Engineer: The starting design is a 124-residue nanobody against 30S ribosomal protein S17 from the Patescibacteria group. How does it sit?

Target sequence: MKTYLATVVANKMPKTVVVERVIKKTHPIYKKVLLREHRLKVHTEEPLNIGDVVEIAQTRPLSKDKHFRVVSKVSLEKKV

Starting nanobody: QVQLVESGGGLVQAGDSLTLSCAASGRTDSIYWMGWFRQHPGKEREFVASILMESGRTYYADSVKGRFTISRDDVKNMVYLQMNSLKPEDTAVYYCAALASYYYYGGVSAEGYWGQGTQVTVSS

The two are predicted to dock like this:
């Protein structure tokens, strides 16, 4: 299962957060690699806060705009 | 391993400005983002601001938008939090945080690091 890191930017909806991830795109004319921010709605079973970093994975469509789910929240607490 | 050292906290009056600094050392090439959290007495840590190290993209909590600015200096591995128009409600321990990421077949893993915290106290 392929996963990606993303940052939560909105959390007002039930079981759904908006996240933002940075992706690399090659400009079709200049052939330079560019960084682009991409927002998407992601399904979550756990509550998340703005600024949280999550692992997300593609899933079957849960709605028109929701094709990803949270796999895990990246912990900032020490693991001891 | 990543080590984080904060500085710049202190006691100020409402309306004042203050700049926090965070110096990162160690394996800084693996850092995905750096940011600031704060902890009010008796509450959990809350997000304040972050910056993605590859792109420079910044994020802010709604409570600080327009007043706080996060920035970085990649040459010195420094991240700054400029805090303007401070309110007593901003009183908290401020923590620098970093997230290092490691890509592997089929996924990504990440580890979080924290500084020791610096107190900011805003009196009315």

Analyst: Every structure and outcome here is a computed prediction, with no assay behind it. Numbering runs sequentially along each chain, without an antibody scheme.

The nanobody lies across the target's strands. Its CDR1 residues Tyr32 and Trp33, with Leu99, Val108 and Ala110 of CDR3, cover a hydrophobic patch formed by target Leu5, Val53, Val74 and Leu76. Framework Phe37 and Trp114 also meet Leu76. CDR2 takes a more polar area, where binder Glu54 and Arg57 form salt bridges with target Lys24 and Glu20.

Engineer: Take V108S with G112S, both in CDR3. Val108 rests on target Tyr4 and Leu5, its backbone hydrogen bonding to Thr3, while Gly112 only grazes Ser75 and Leu76. What happens?

Analyst: The variant underperforms the starting design in silico, and its pose is uncertain. Serine may cover Leu5 poorly or crowd the space at 112, but the two effects can't be separated here.

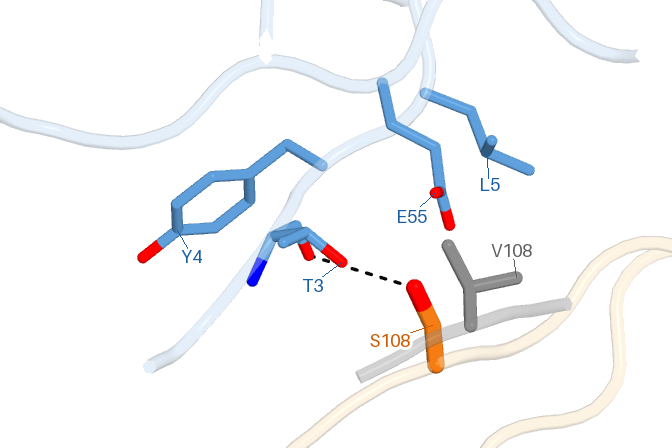
V108S beside target Thr3, Tyr4, Leu5 and Glu55, with the old side chain gray, the new one orange and target residues blue. Throughout, dashed lines are the polar contacts of just the one model drawn; some don't hold up in repeat predictions, and the text doesn't count them.

Engineer: What about E54D, S55N and Y105P? Glu54 pairs with target Lys24 and touches Leu35, Ser55 lies against Val22 and Leu35, and Tyr105 has no lasting contact.

Analyst: Predicted binding is about the same. Asp54 keeps the salt bridge and meets Val22, Asn55 hydrogen bonds to target Glu37, and Pro105 stays clear. Elsewhere, binder Tyr32 gains a hydrogen bond to Thr7 while Tyr59 loses one to Glu20, so gains and losses may cancel. The starting design remains the template, meaning the best so far, on which each variant is built.

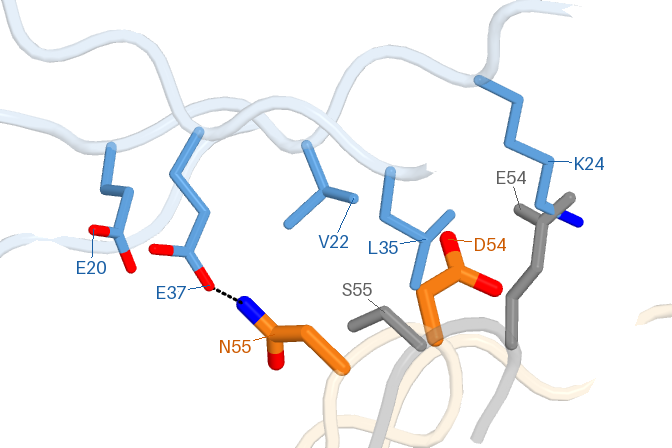
S55N and E54D near target Glu20, Val22, Lys24, Leu35 and Glu37.

Engineer: And Y59P, A98V and G106S? Tyr59, in CDR2, covers target Thr7, Val9 and Glu20, hydrogen bonding to the last. In CDR3, Ala98 brushes Leu76 and Gly106 skims the target's first three residues.

Analyst: This one is predicted to bind more weakly, with no reliable pose. Proline removes the aromatic ring and a backbone hydrogen bond donor, making it a plausible cause, though either companion could contribute.

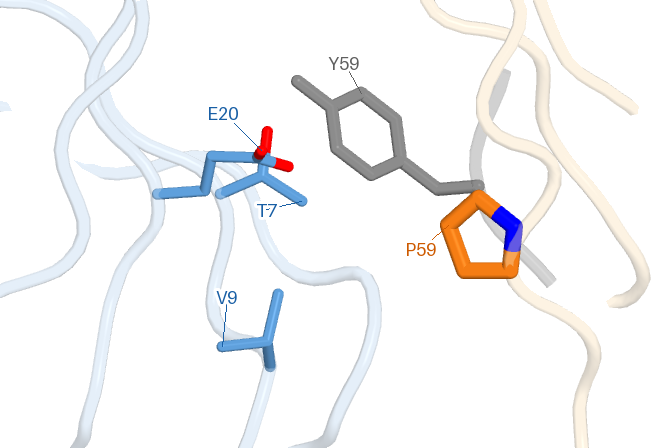
Y59P with target Thr7, Val9 and Glu20.

Engineer: Suppose Y32F is paired with G106D. Tyr32 sits on target Leu5, and Gly106 has only that faint contact with the N-terminus.

Analyst: The pair underperforms in silico and leaves the placement in doubt. Phenylalanine keeps the ring, so the missing hydroxyl may matter, or the loop may need glycine's flexibility at 106.

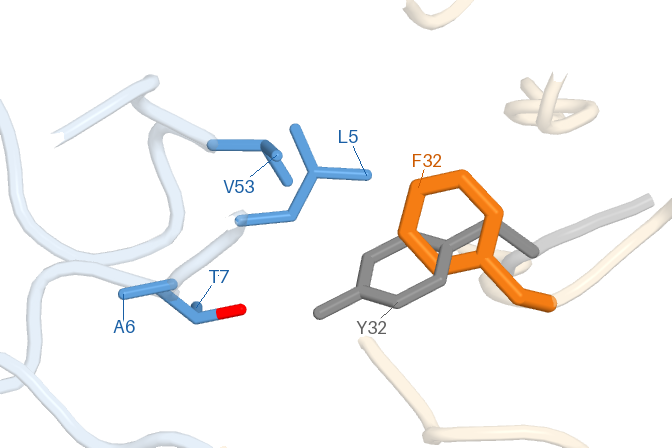
Y32F among target Leu5, Ala6, Thr7 and Val53.

Engineer: How does W33Y do alone? Trp33 presses against target Val53 and Leu76.

Analyst: It outperforms the template in silico and takes its place. Tyr33 holds Val53 but lets go of Leu76, and binder Ser55 and Val108 lose touch with Val22 and Tyr4, respectively. Those losses don't explain a gain, although the smaller ring may fit more easily.

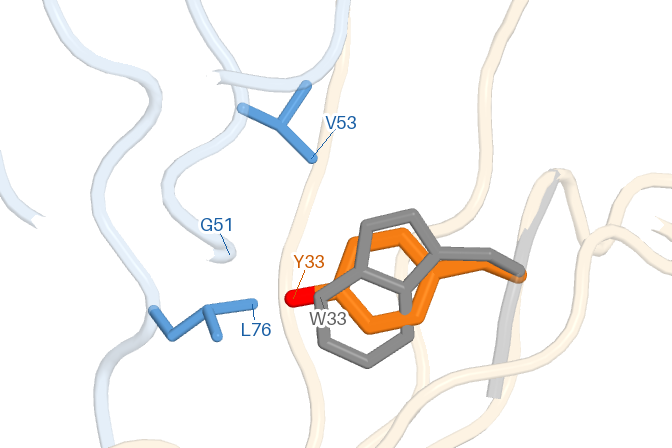
W33Y beside target Gly51, Val53 and Leu76.

Engineer: On that Tyr33 template, what does Y103D do? Tyr103, in CDR3, makes only glancing contact with target Leu5.

Analyst: Weaker binding is predicted. Asp103 finds no steady partner, although binder Ser55 returns to Val22. A carboxylate probably suits the edge of a hydrophobic patch less well than a ring does.

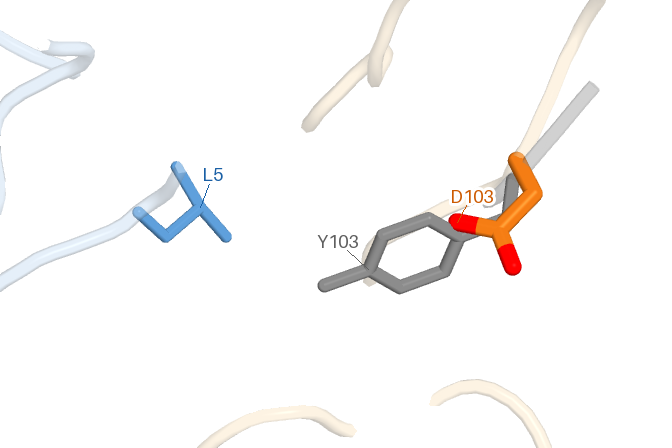
Y103D near target Leu5.

Engineer: Consider Y32F with Y59L. Tyr32 now touches both Leu5 and Val53 on the target, and Tyr59 still spans Thr7, Val9 and Glu20.

Analyst: The variant underperforms by a wide margin in silico, with no trustworthy pose. Both hydroxyls go, and leucine lacks a flat face to lay across the strands. Either mutation could be responsible.

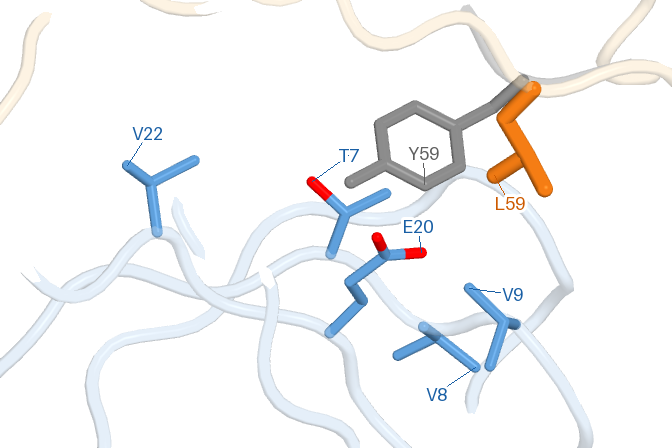
Y59L with target Thr7, Val8, Val9, Glu20 and Val22.

Engineer: What of Y32T, A97Y and L99P? Tyr32 covers target Leu5 and Val53, Ala97 just reaches Leu76, and Leu99 nestles among Val53, Val74 and Leu76.

Analyst: They are predicted to bind far more weakly, and no clear pose emerges. Threonine and proline would cover less of the hydrophobic patch, while a bulky tyrosine and a rigid proline could distort the base of CDR3.

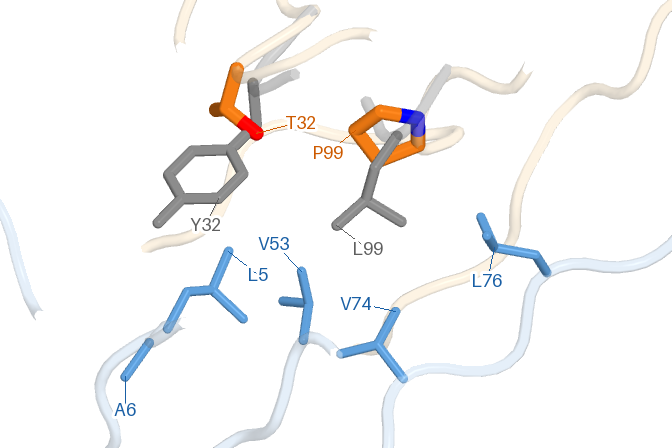
Y32T and L99P laid onto the template's pose, with target Leu5, Ala6, Val53, Val74 and Leu76.

Engineer: And G112V by itself? Gly112 lightly touches target Ser75 and Leu76.

Analyst: That single mutation underperforms badly in silico, and the pose becomes unreliable. A branched side chain may have no room there, or the loop may need a backbone shape that glycine adopts most easily.

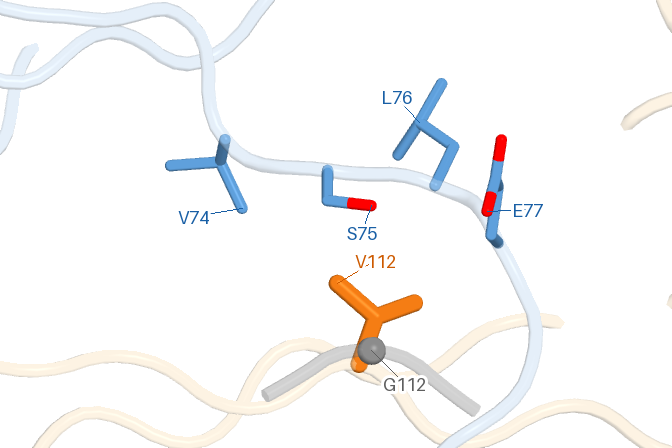
G112V beside target Val74, Ser75, Leu76 and Glu77.

Engineer: How about V108D and E111Y? Val108 leans on target Leu5, while Glu111, also in CDR3, has no regular partner.

Analyst: Predicted binding is much weaker, without a dependable pose. Aspartate would put a charge against Leu5 and near target Glu55, which looks unfavorable, but Tyr111 may share the blame.

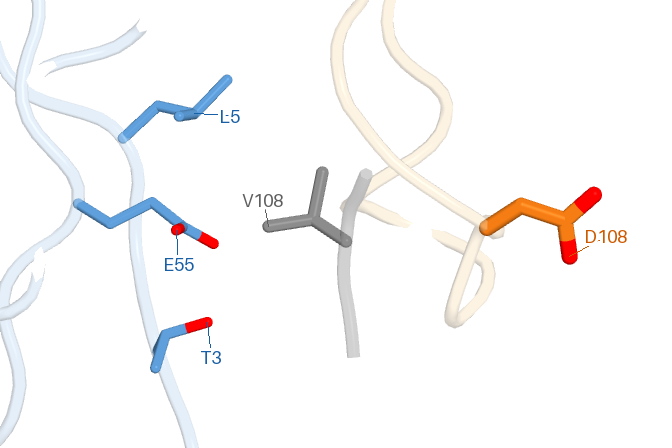
V108D laid onto the template's pose, with target Thr3, Leu5 and Glu55.

Engineer: Take the reversion Y33W with Y105N and E111Y. Tyr33 contacts target Val53, and neither Tyr105 nor Glu111 consistently touches the target.

Analyst: This variant greatly underperforms in silico, and its placement is unresolved. The reversion undoes an earlier gain, but the starting design holds a pose with tryptophan, so the CDR3 mutations probably add to the damage, perhaps by reshaping the loop.

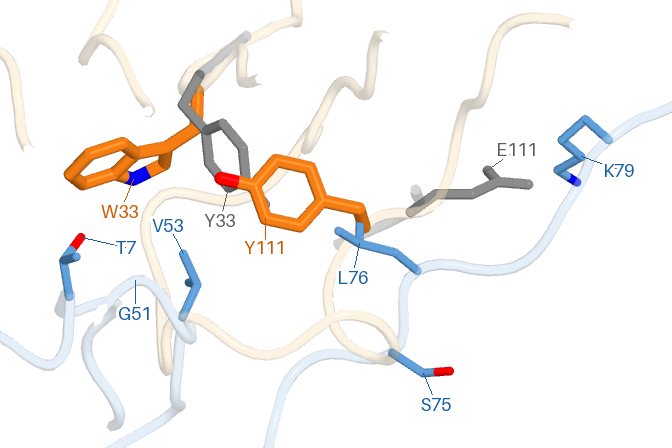
Y33W and E111Y laid onto the template's pose, with target Thr7, Gly51, Val53, Ser75, Leu76 and Lys79.

Engineer: What does G112S do alone, at the glycine bordering target Ser75 and Leu76?

Analyst: It is predicted to bind more weakly, again with a doubtful pose. Serine costs less than valine, consistent with a cramped or conformationally demanding site. This mutation could also account for the earlier loss alongside V108S.

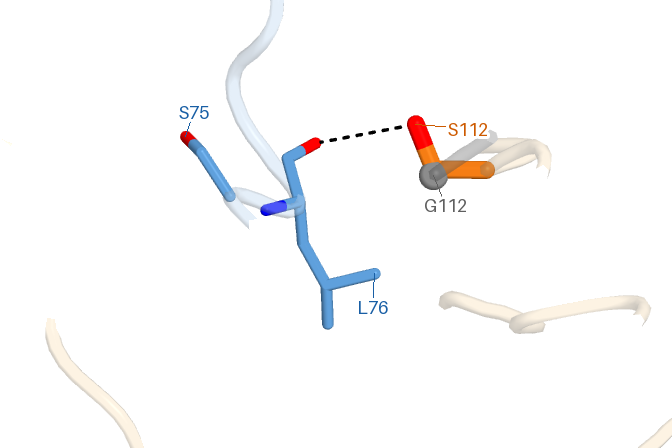
G112S next to target Ser75 and Leu76.

Engineer: And Y33M with Y59K? Tyr33 rests on target Val53, and Tyr59 on Thr7, Val9 and Glu20.

Analyst: Together they underperform heavily in silico and give no convincing pose. Two rigid rings become flexible chains, which probably pack less well. Any attraction between lysine and Glu20 seems insufficient to compensate.

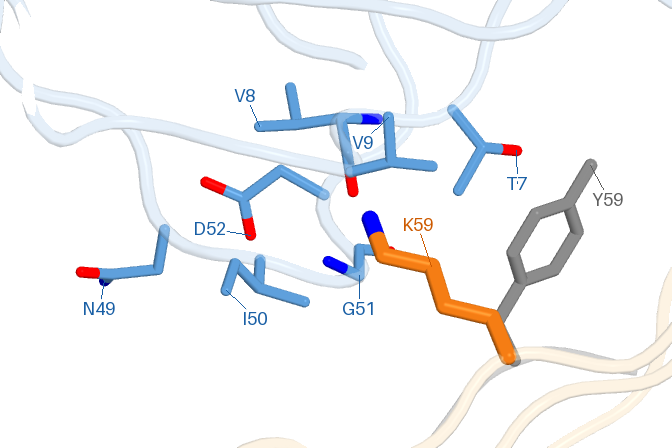
Y59K laid onto the template's pose, with target Thr7, Val8, Val9, Asn49, Ile50, Gly51 and Asp52.

Engineer: What follows from Y33W, L52I and A110Y? Tyr33 meets target Val53, Leu52 in CDR2 meets Val22, and Ala110 now scarcely reaches Val74.

Analyst: The variant is level with the template in silico, so the template stays. Trp33 regains Leu76, Ile52 contacts Thr7, and Tyr110 spreads over Leu5, Glu55 and Val74, while binder Tyr59 loses Glu20. Position 110 appears to have room for more bulk, and that added packing may offset the return to tryptophan.

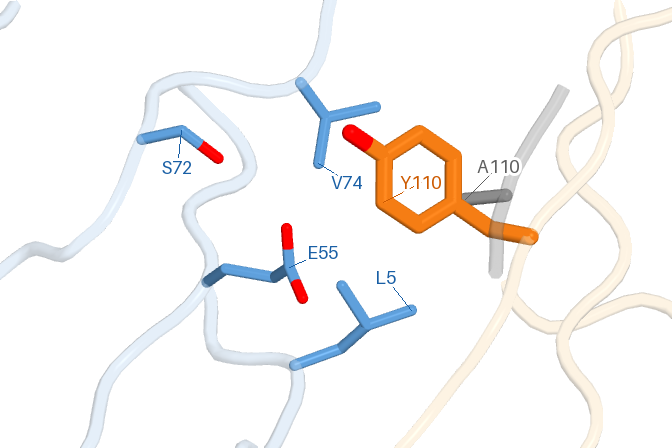
A110Y with target Leu5, Glu55, Ser72 and Val74.

Engineer: Consider Y32D and A98G. Tyr32 lies over target Leu5 and Val53, and Ala98 is at the fringe of Leu76.

Analyst: The prediction is far weaker binding, with the pose in doubt. Aspartate would trade hydrophobic packing for a partly buried charge, and glycine may loosen the base of CDR3.

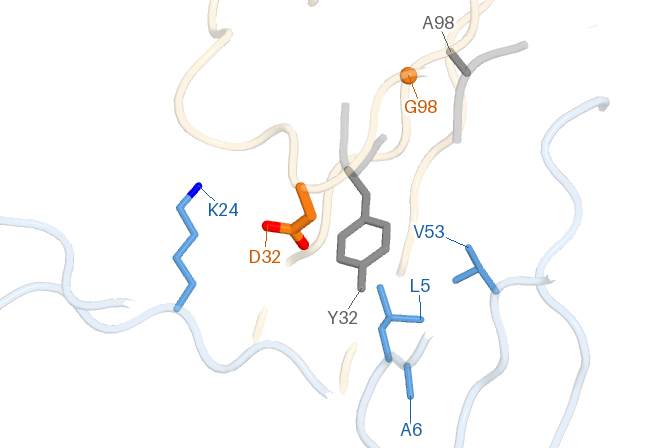
Y32D and A98G, with target Leu5, Ala6, Lys24 and Val53.

Engineer: What about E54D, L99F and E111Y? Glu54 forms its salt bridge with target Lys24, Leu99 contacts Val53, Val74 and Leu76, and Glu111 lacks a steady contact.

Analyst: They underperform sharply in silico, with no well-defined pose. Asp54 is tolerated in an earlier variant, so suspicion falls on the other two. Phenylalanine may overfill the space at 99, and every variant carrying Tyr111 loses heavily, though it never appears alone.

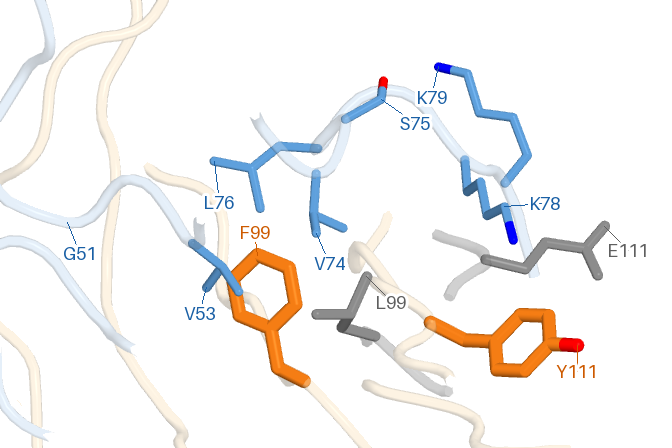
L99F and E111Y near target Gly51, Val53, Val74, Ser75, Leu76, Lys78 and Lys79.

Engineer: How do Y59F and A110V fare? Tyr59 covers target Thr7, Val9 and Glu20, with a hydrogen bond to Glu20, and Ala110 grazes Val74.

Analyst: The pair is predicted to bind more tightly and becomes the template. The pose shifts, so Phe59 leaves Glu20 and covers Thr7, Val9, Ile50 and Gly51, while Val110 reaches Leu5. Binder Tyr32 gains a hydrogen bond to Thr7, and Leu99 slips off Val53. Shedding the hydroxyl may let the ring at 59 settle on a less polar surface, but the valine could contribute as much.

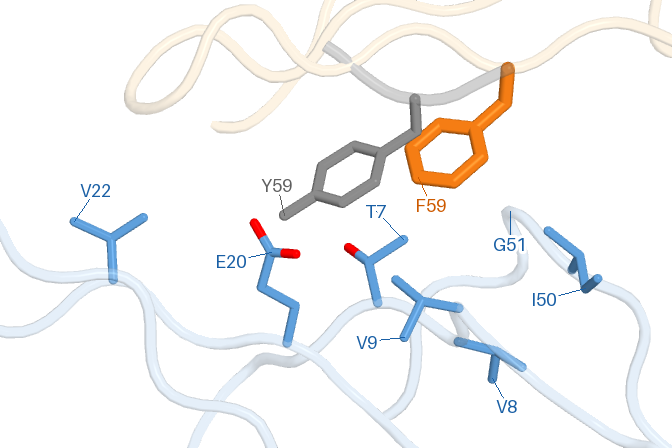
Y59F among target Thr7, Val8, Val9, Glu20, Val22, Ile50 and Gly51.

Engineer: Then L52I, E54D and S55N, all in CDR2? In this template Leu52 touches target Thr7, Glu54 touches Val22 with no salt bridge, and Ser55 only skims Glu20, Val22 and Glu37.

Analyst: The variant outperforms the template in silico, and all three mutations are kept. Ile52 hardly contacts Thr7, but Asp54 restores the Lys24 salt bridge and Asn55 hydrogen bonds to both Glu20 and Glu37. Binder Arg57 also settles against Glu20. The mutations at 54 and 55 bring no net gain earlier, so their value may depend on the shifted pose or on their companions.

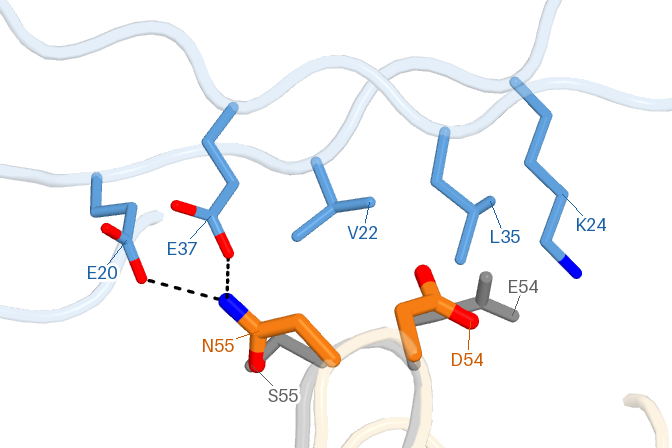
S55N and E54D with target Glu20, Val22, Lys24, Leu35 and Glu37.

Engineer: Which design is best overall?

Analyst: That one, carrying W33Y, L52I, E54D, S55N, Y59F and A110V. It is predicted to bind far more tightly than the starting design, and its interface is modelled with confidence.

Final nanobody: QVQLVESGGGLVQAGDSLTLSCAASGRTDSIYYMGWFRQHPGKEREFVASIIMDNGRTFYADSVKGRFTISRDDVKNMVYLQMNSLKPEDTAVYYCAALASYYYYGGVSVEGYWGQGTQVTVSS

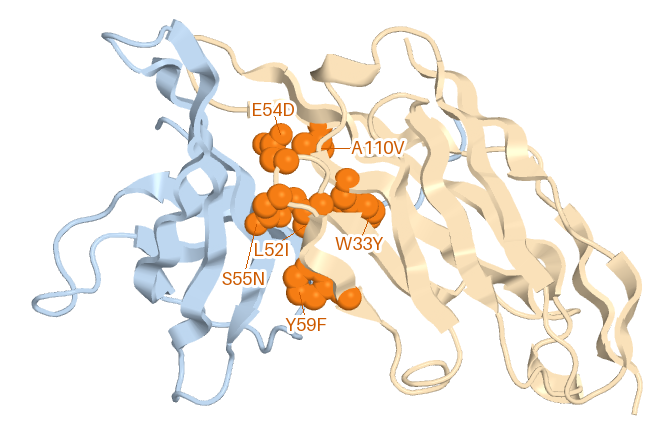
The whole final complex, with the target pale blue, the binder pale orange and side chains that differ from the start as orange spheres.

Engineer: So what does this target want from a binder?

Analyst: The predictions favor aromatic and aliphatic cover over target Leu5, Val53, Val74 and Leu76. Binder Tyr32, Tyr33, Leu99, Val108 and Val110 supply it, helped by Tyr103 and framework Phe37 and Trp114. Tyr32 also hydrogen bonds to target Thr7, and a ring at binder position 59, phenylalanine in the best design, covers Val9 and Ile50.

On the polar side, they favor an acid at binder position 54 facing Lys24, with hydrogen bond donors and positive charge, from Asn55 and Arg57, facing Glu20 and Glu37.

The clearest things to avoid are replacing binder Gly112 and putting aspartate at 103. With less certainty, because the mutations come in combination, the predictions also disfavor replacing Tyr32 or Leu99, losing the ring at 59, and introducing aspartate at 108 or tyrosine at 111.